A nanobody interface on a bacterial AraC-like protein

The surface that the nanobody covers on its target, a bacterial AraC-like protein, is made of short stretches of strand and the loops beside them. It offers a pair of arginines, exposed backbone groups, and several nonpolar side chains.

The target sequence is: MTTFAEFESAERAAGADAVIERQWAPLTVLDTHTHPFAARALVVQGELWLAVDRDGQHGAERRLGPGDRFELARDVPHRERYGPEGATYWVARKA

The starting nanobody is: EVQLLESGGGEVQPGGSLRLSCAASGFTFSTHSQSWYRQAPGKQREWVSVITKSGGTYYAESVKGRFTISRDNAKNTLYLQMSSLRAEDTAVYYCVRVVLYKEGGDIYQIMYWGQGTLVTVKP

Residues are numbered sequentially along each chain, not by an antibody scheme. All structures and changes in binding described here are computed predictions, not observations.

At the start, the binder's CDR3 loop makes most of the contacts, reaching the target's Arg22 to Ala25 and nearby residues. CDR2 rests against target Leu27, and the binder's framework residue Trp47 against target Pro26 and Pro84. Each candidate is made by mutating the best binder so far, the incumbent, and is compared with it.

The first candidate has glutamate in place of Asp106, which forms salt bridges with target Arg22 and Arg93 and lies against Phe37. The model suggests that this mutation loosens binding, and it is dropped. No reliable pose emerges. Since the charge is conserved, the extra methylene probably puts the carboxylate out of register with the arginines.

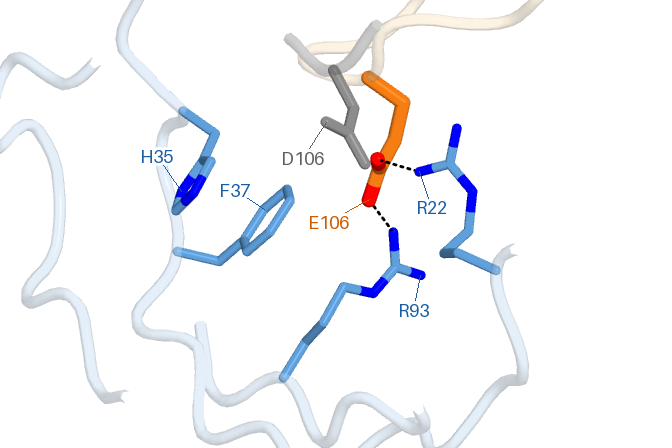
Glutamate in place of Asp106 beside target Arg22, Phe37 and Arg93, with the old side chain gray, the new one orange and target residues blue. In every panel, a dashed line is a polar contact in that particular model; a bond that most other predictions lack is treated as absent in the text.

Serine in place of Gly56 is paired with glutamate in place of Met111; neither original residue has a lasting target contact. The pair seems not to matter for predicted binding and is not kept. Ser56 stays clear of the target and Glu111 only grazes its Ala25, which probably adds little.

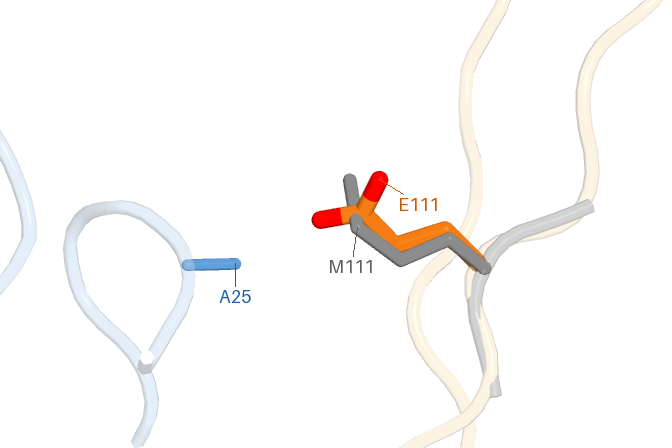
Glutamate in place of Met111, with target Ala25.

Next come valine in place of Thr52, which brushes target Leu27, and threonine in place of Leu100, which rests on target Thr28 and Leu30. Their computed influence on binding is neutral, so the incumbent stays. Val52 loses touch and Thr100 only skims target Leu30. Binder Tyr108 leaves target Arg22, while binder Gln109 trades its hydrogen bond to target Gln23 for one to Thr28, perhaps offsetting some of the losses.

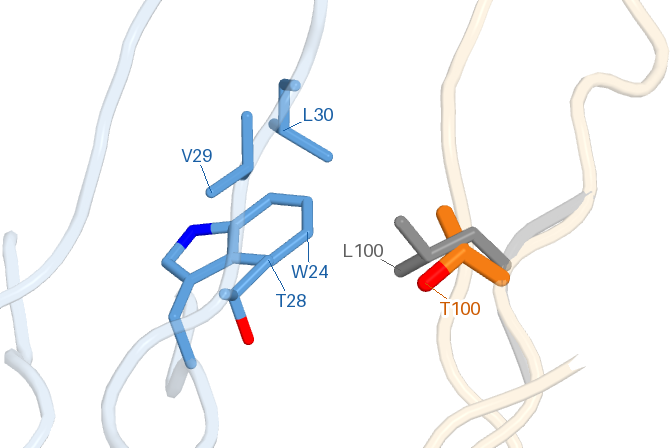
Threonine in place of Leu100, with target Trp24, Thr28, Val29 and Leu30.

Asparagine in place of His32, which has no stable contact, accompanies histidine in place of Tyr108, which leans on target Arg22. The modeled complex suggests essentially unchanged binding, and neither is retained. Asn32 finds no partner and His108 scarcely reaches the arginine, so close packing there may be dispensable.

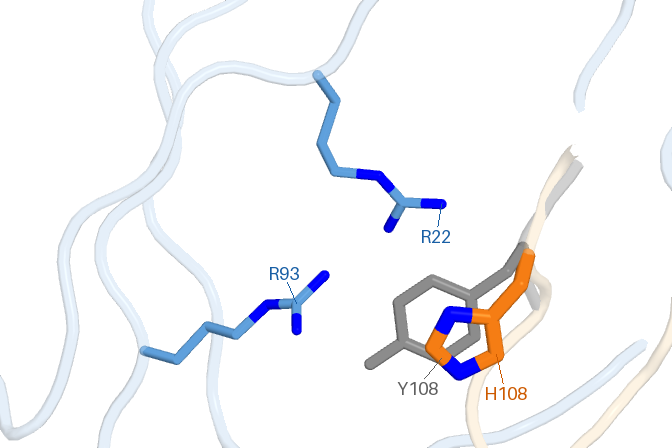
Histidine in place of Tyr108, with target Arg22 and Arg93.

Another candidate has asparagine in place of Asp106, the partner of both target arginines. This appears to hurt predicted binding severely and is discarded. The binder cannot be placed with confidence. Asparagine keeps the size but lacks the charge, so, taken with the glutamate result, the site seems to require both.

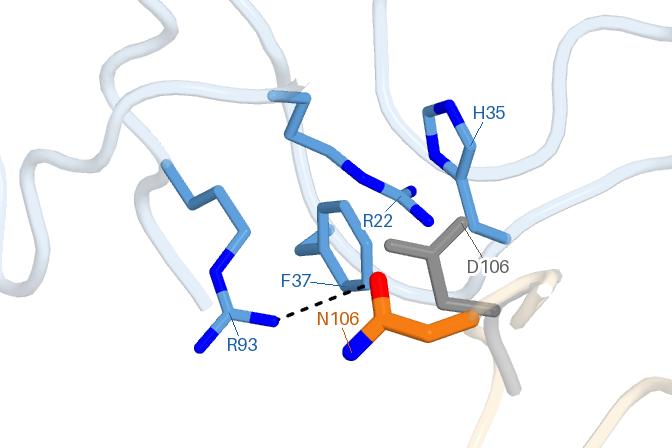
Asparagine in place of Asp106, with target Arg22, Phe37 and Arg93.

Tryptophan in place of the same salt-bridging Asp106 is combined with threonine in place of Gly105, which lightly touches the target loop from Thr34 to Phe37. The combination strongly disfavors binding in the model and is rejected. The pose is uncertain; loss of the charge could suffice as an explanation, although added bulk at either position may contribute.

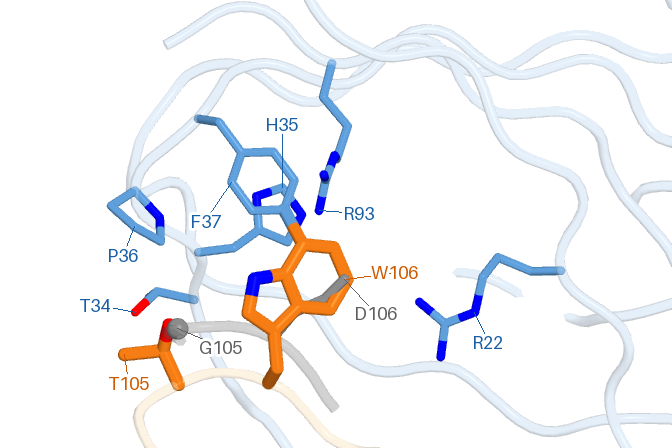
Tryptophan in place of Asp106 and threonine in place of Gly105, with target Arg22, Arg93 and Thr34 to Phe37.

Tyrosine in place of Phe29 is tried with glutamate in place of Met111, both at positions without a persistent target contact. The modeled complex suggests tighter binding, and this candidate becomes the incumbent. Tyr29 remains off the target and Glu111 grazes its Ala25. Elsewhere, binder His32 gains a hydrogen bond to the backbone of target Val29, while binder Leu100 slips off target Leu30. The benefit may come indirectly from a shift in CDR1, but it cannot be assigned to either mutation alone.

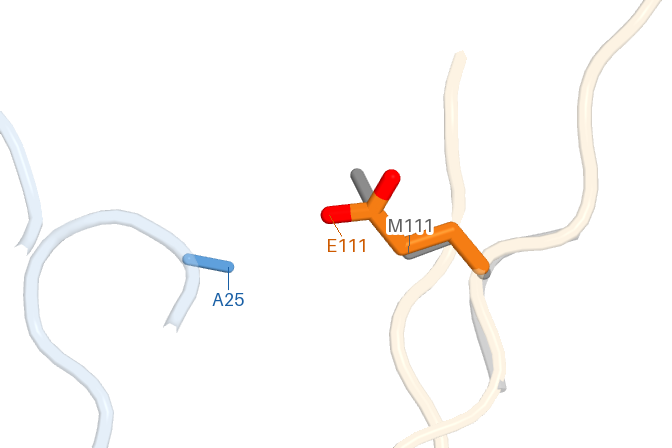
Glutamate in place of Met111, near target Ala25.

The next candidate has valine in place of His32, which now contacts target Thr28 and Val29, and leucine in place of Tyr58, which lies on target Leu27. These seem to hurt predicted binding and are set aside. Leu58 still meets target Leu27, but Val32 keeps only target Thr28. Binder Leu100 moves from target Thr28 to Leu30, and binder Trp47 and Ile107 lose target Pro84 and Leu30, respectively. Valine's side chain cannot form the hydrogen bond that histidine makes, which plausibly explains part of the decline.

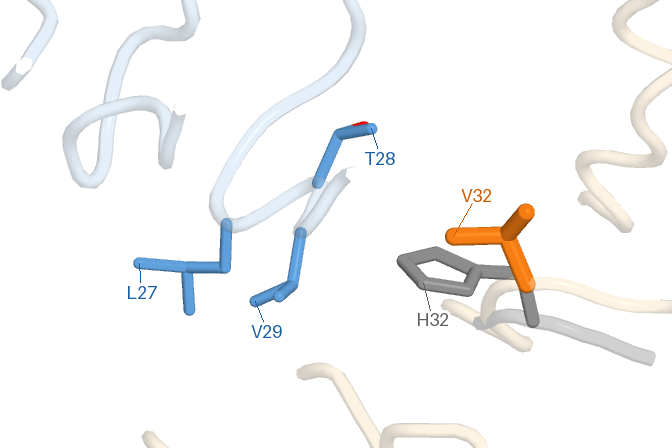
Valine in place of His32, with target Leu27, Thr28 and Val29.

Asparagine in place of that hydrogen-bonding His32 is then paired with threonine in place of Ser33, which just reaches target Pro26. The pair is predicted to favor binding, and both mutations enter the incumbent. Asn32 preserves the bond to target Val29, and Thr33 brushes target Pro26, Leu27 and Thr28. Binder Lys53 gains a salt bridge to target Asp31 and binder Leu100 regains target Leu30, although binder Trp47 leaves target Pro26. Compact polar residues here may let the neighboring loops settle more closely.

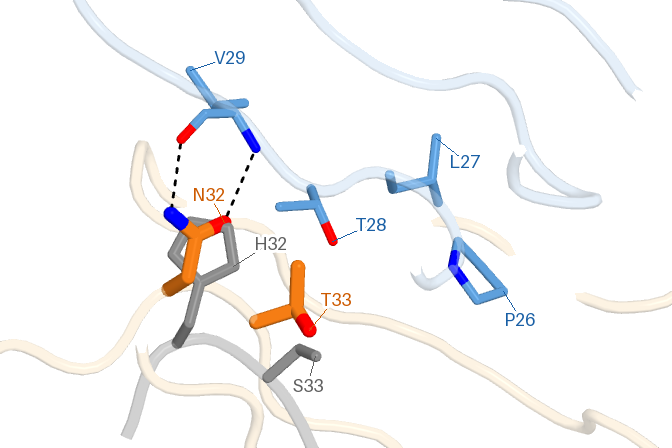
Asparagine in place of His32 and threonine in place of Ser33, with target Pro26 to Val29.

The same positions next receive arginine in place of Asn32, the partner of target Val29, and leucine in place of Thr33, which skims target Pro26 to Thr28. The model suggests much looser binding, so the incumbent stands. No dependable pose is found, and the larger side chains may simply not fit against this stretch.

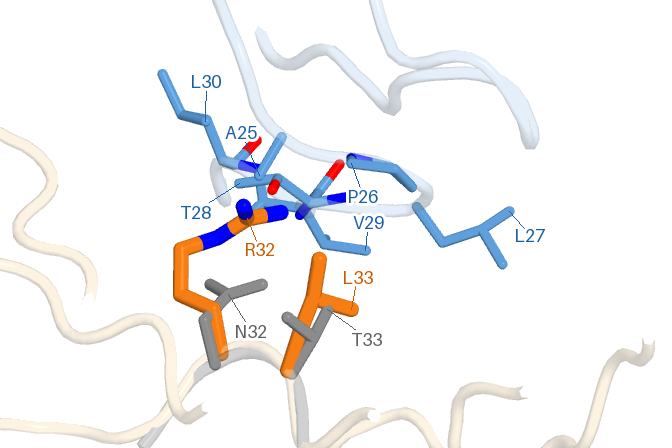
Arginine in place of Asn32 and leucine in place of Thr33, laid onto the incumbent's pose beside target Ala25 to Leu30.

Tyrosine in place of Thr33, again beside target Pro26 to Thr28, comes with histidine in place of Val98, which lightly contacts target Ala25 and Thr28. Predicted binding appears to suffer greatly, and both are dropped. The binder's placement is unresolved, but two rings could crowd a space that suits small branched residues.

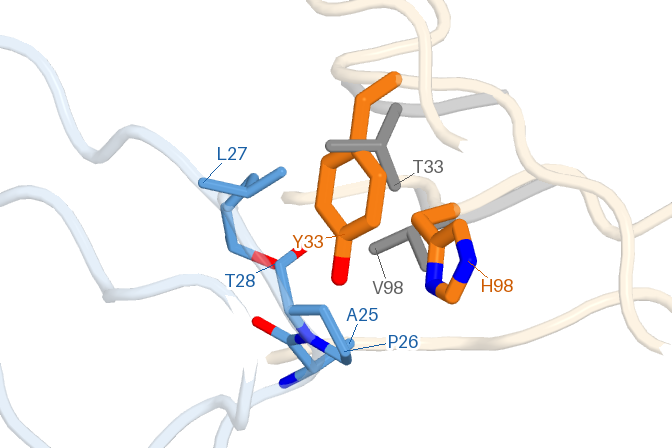
Tyrosine in place of Thr33 and histidine in place of Val98, laid onto the incumbent's pose beside target Ala25 to Thr28.

In CDR3, tyrosine in place of Gly105, which skirts target Thr34 to Phe37, joins phenylalanine in place of Ile107, which sits against target Leu30 and His33 and makes a backbone hydrogen bond to Arg22. Together they strongly disfavor computed binding and are not kept. Tyr105 lies on target His35 and Pro36, and Phe107 adds target Trp24 to the earlier contacts, but binder Asp106 loses target Phe37. Despite the added contacts, the rings may disturb the seating of the aspartate.

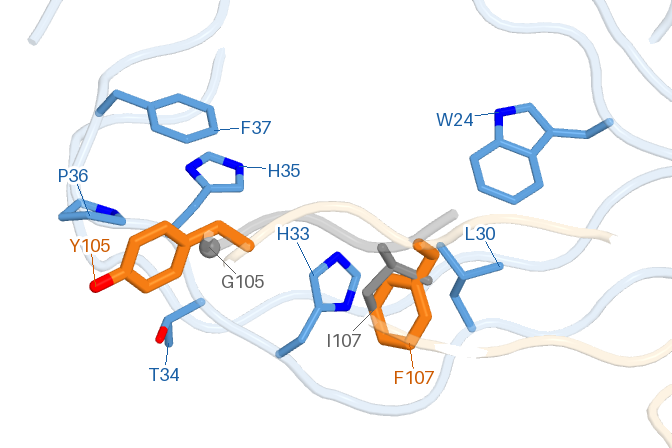
Phenylalanine in place of Ile107 and tyrosine in place of Gly105, with target Trp24, Leu30 and His33 to Phe37.

Tyrosine in place of Lys53, the partner of target Asp31, is tested with isoleucine in place of Gln109, which hydrogen-bonds to the backbone of target Gln23 and Ala25 and rests on Trp24. The model suggests far weaker binding, and the incumbent is retained. There is no trustworthy pose. Neither new side chain can reproduce the old polar interactions, so either loss may be responsible.

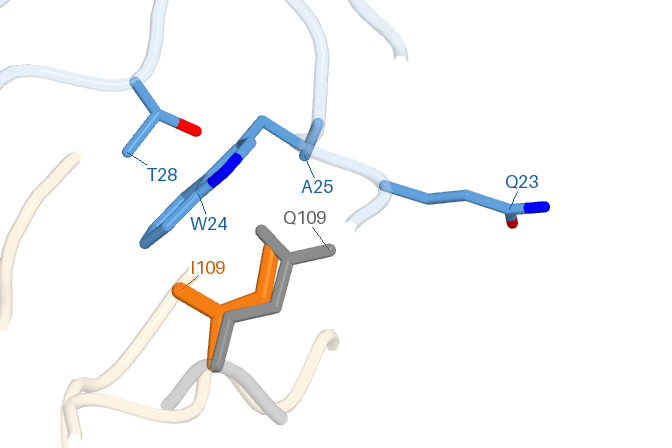
Isoleucine in place of Gln109, with target Gln23, Trp24, Ala25 and Thr28.

Leucine in place of Thr57 alters a CDR2 position with no regular target contact. It seems to help predicted binding and is carried forward. Leu57 also stays away from the target, so the contacts do not explain the gain.

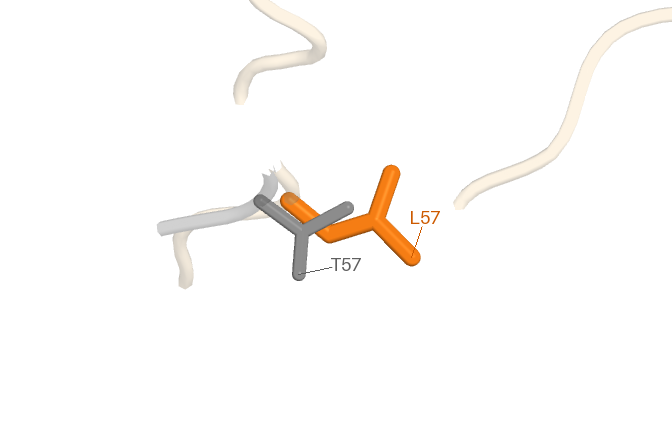
Leucine in place of Thr57, with no target residue close enough to be drawn.

Arginine in place of Thr52, which now presses on target Leu27, accompanies leucine in place of Gln109, the partner of the target's Gln23 and Ala25 backbone. The pair is predicted to disfavor binding sharply and is discarded. The complex cannot be modeled confidently. A nonpolar residue at binder position 109 again removes hydrogen-bonding capacity, a likely cause, though the bulky arginine may also interfere.

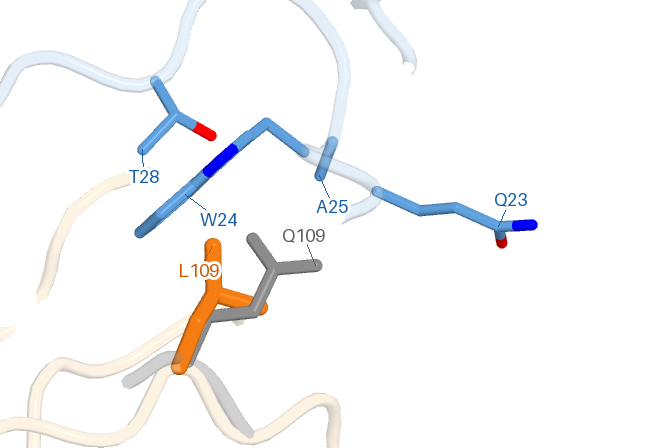
Leucine in place of Gln109, laid onto the incumbent's pose beside target Gln23, Trp24, Ala25 and Thr28.

Serine in place of Gly56, which lies off the interface, is now tried alone. The modeled complex suggests no appreciable change in binding, and glycine stays. Serine likewise makes no lasting contact, which probably accounts for the tolerance.

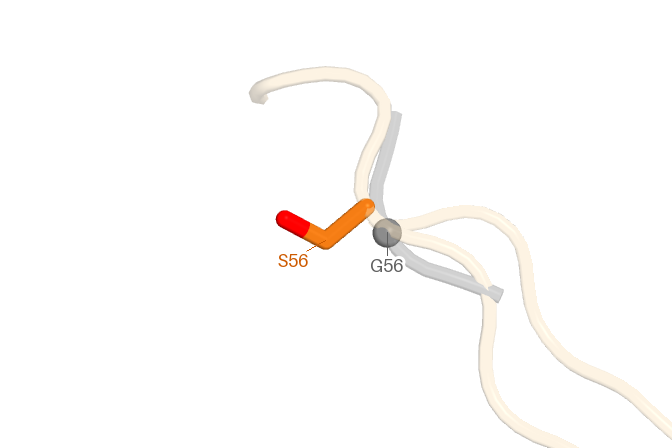
Serine in place of Gly56, with no target residue near enough to show.

Isoleucine in place of Thr31 changes a CDR1 residue that has no consistent target partner. It seems not to matter for predicted binding and is not adopted. Ile31 also fails to engage the target, so its larger nonpolar surface presumably goes unused.

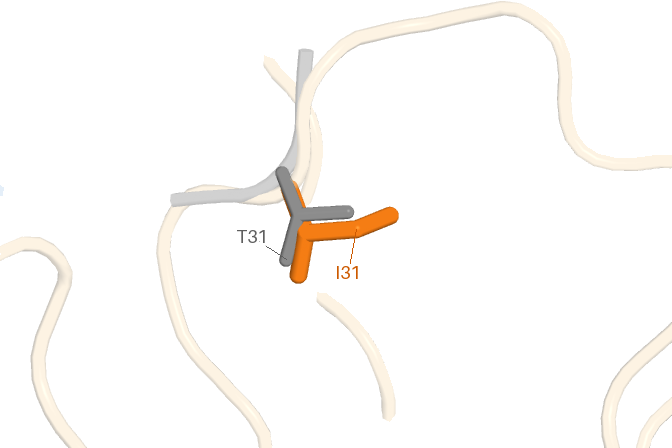
Isoleucine in place of Thr31, with no target residue within drawing range.

The best design overall carries five mutations, giving Tyr29, Asn32, Thr33, Leu57 and Glu111. It is predicted to bind far better than the starting nanobody, with moderate confidence in the modeled interface.

Its sequence is: EVQLLESGGGEVQPGGSLRLSCAASGFTYSTNTQSWYRQAPGKQREWVSVITKSGGLYYAESVKGRFTISRDNAKNTLYLQMSSLRAEDTAVYYCVRVVLYKEGGDIYQIEYWGQGTLVTVKP

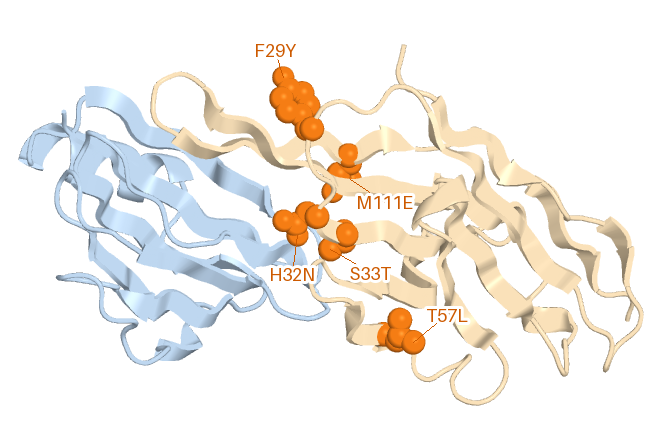
The whole final complex, with the target pale blue, the binder pale orange and the side chains that differ from the start as orange spheres.

Against this target, the predictions favor a short acidic side chain at binder position 106, facing target Arg22 and Arg93. They also favor side chains that hydrogen-bond to the target backbone, Gln109 toward target Gln23 and Ala25 and Asn32 toward target Val29, although that evidence comes from paired mutations. Binder Lys53 supplies a positive charge for target Asp31. Around these polar contacts, binder Leu100 and Ile107 cover target Leu30, binder Val50, Thr52 and Tyr58 surround target Leu27, and binder Trp47 meets target Pro84. The predictions argue against lengthening or neutralizing the aspartate, making binder positions 32 or 109 nonpolar, and adding bulk where the binder has small residues close to the target, at positions 33, 52, 98 and 105.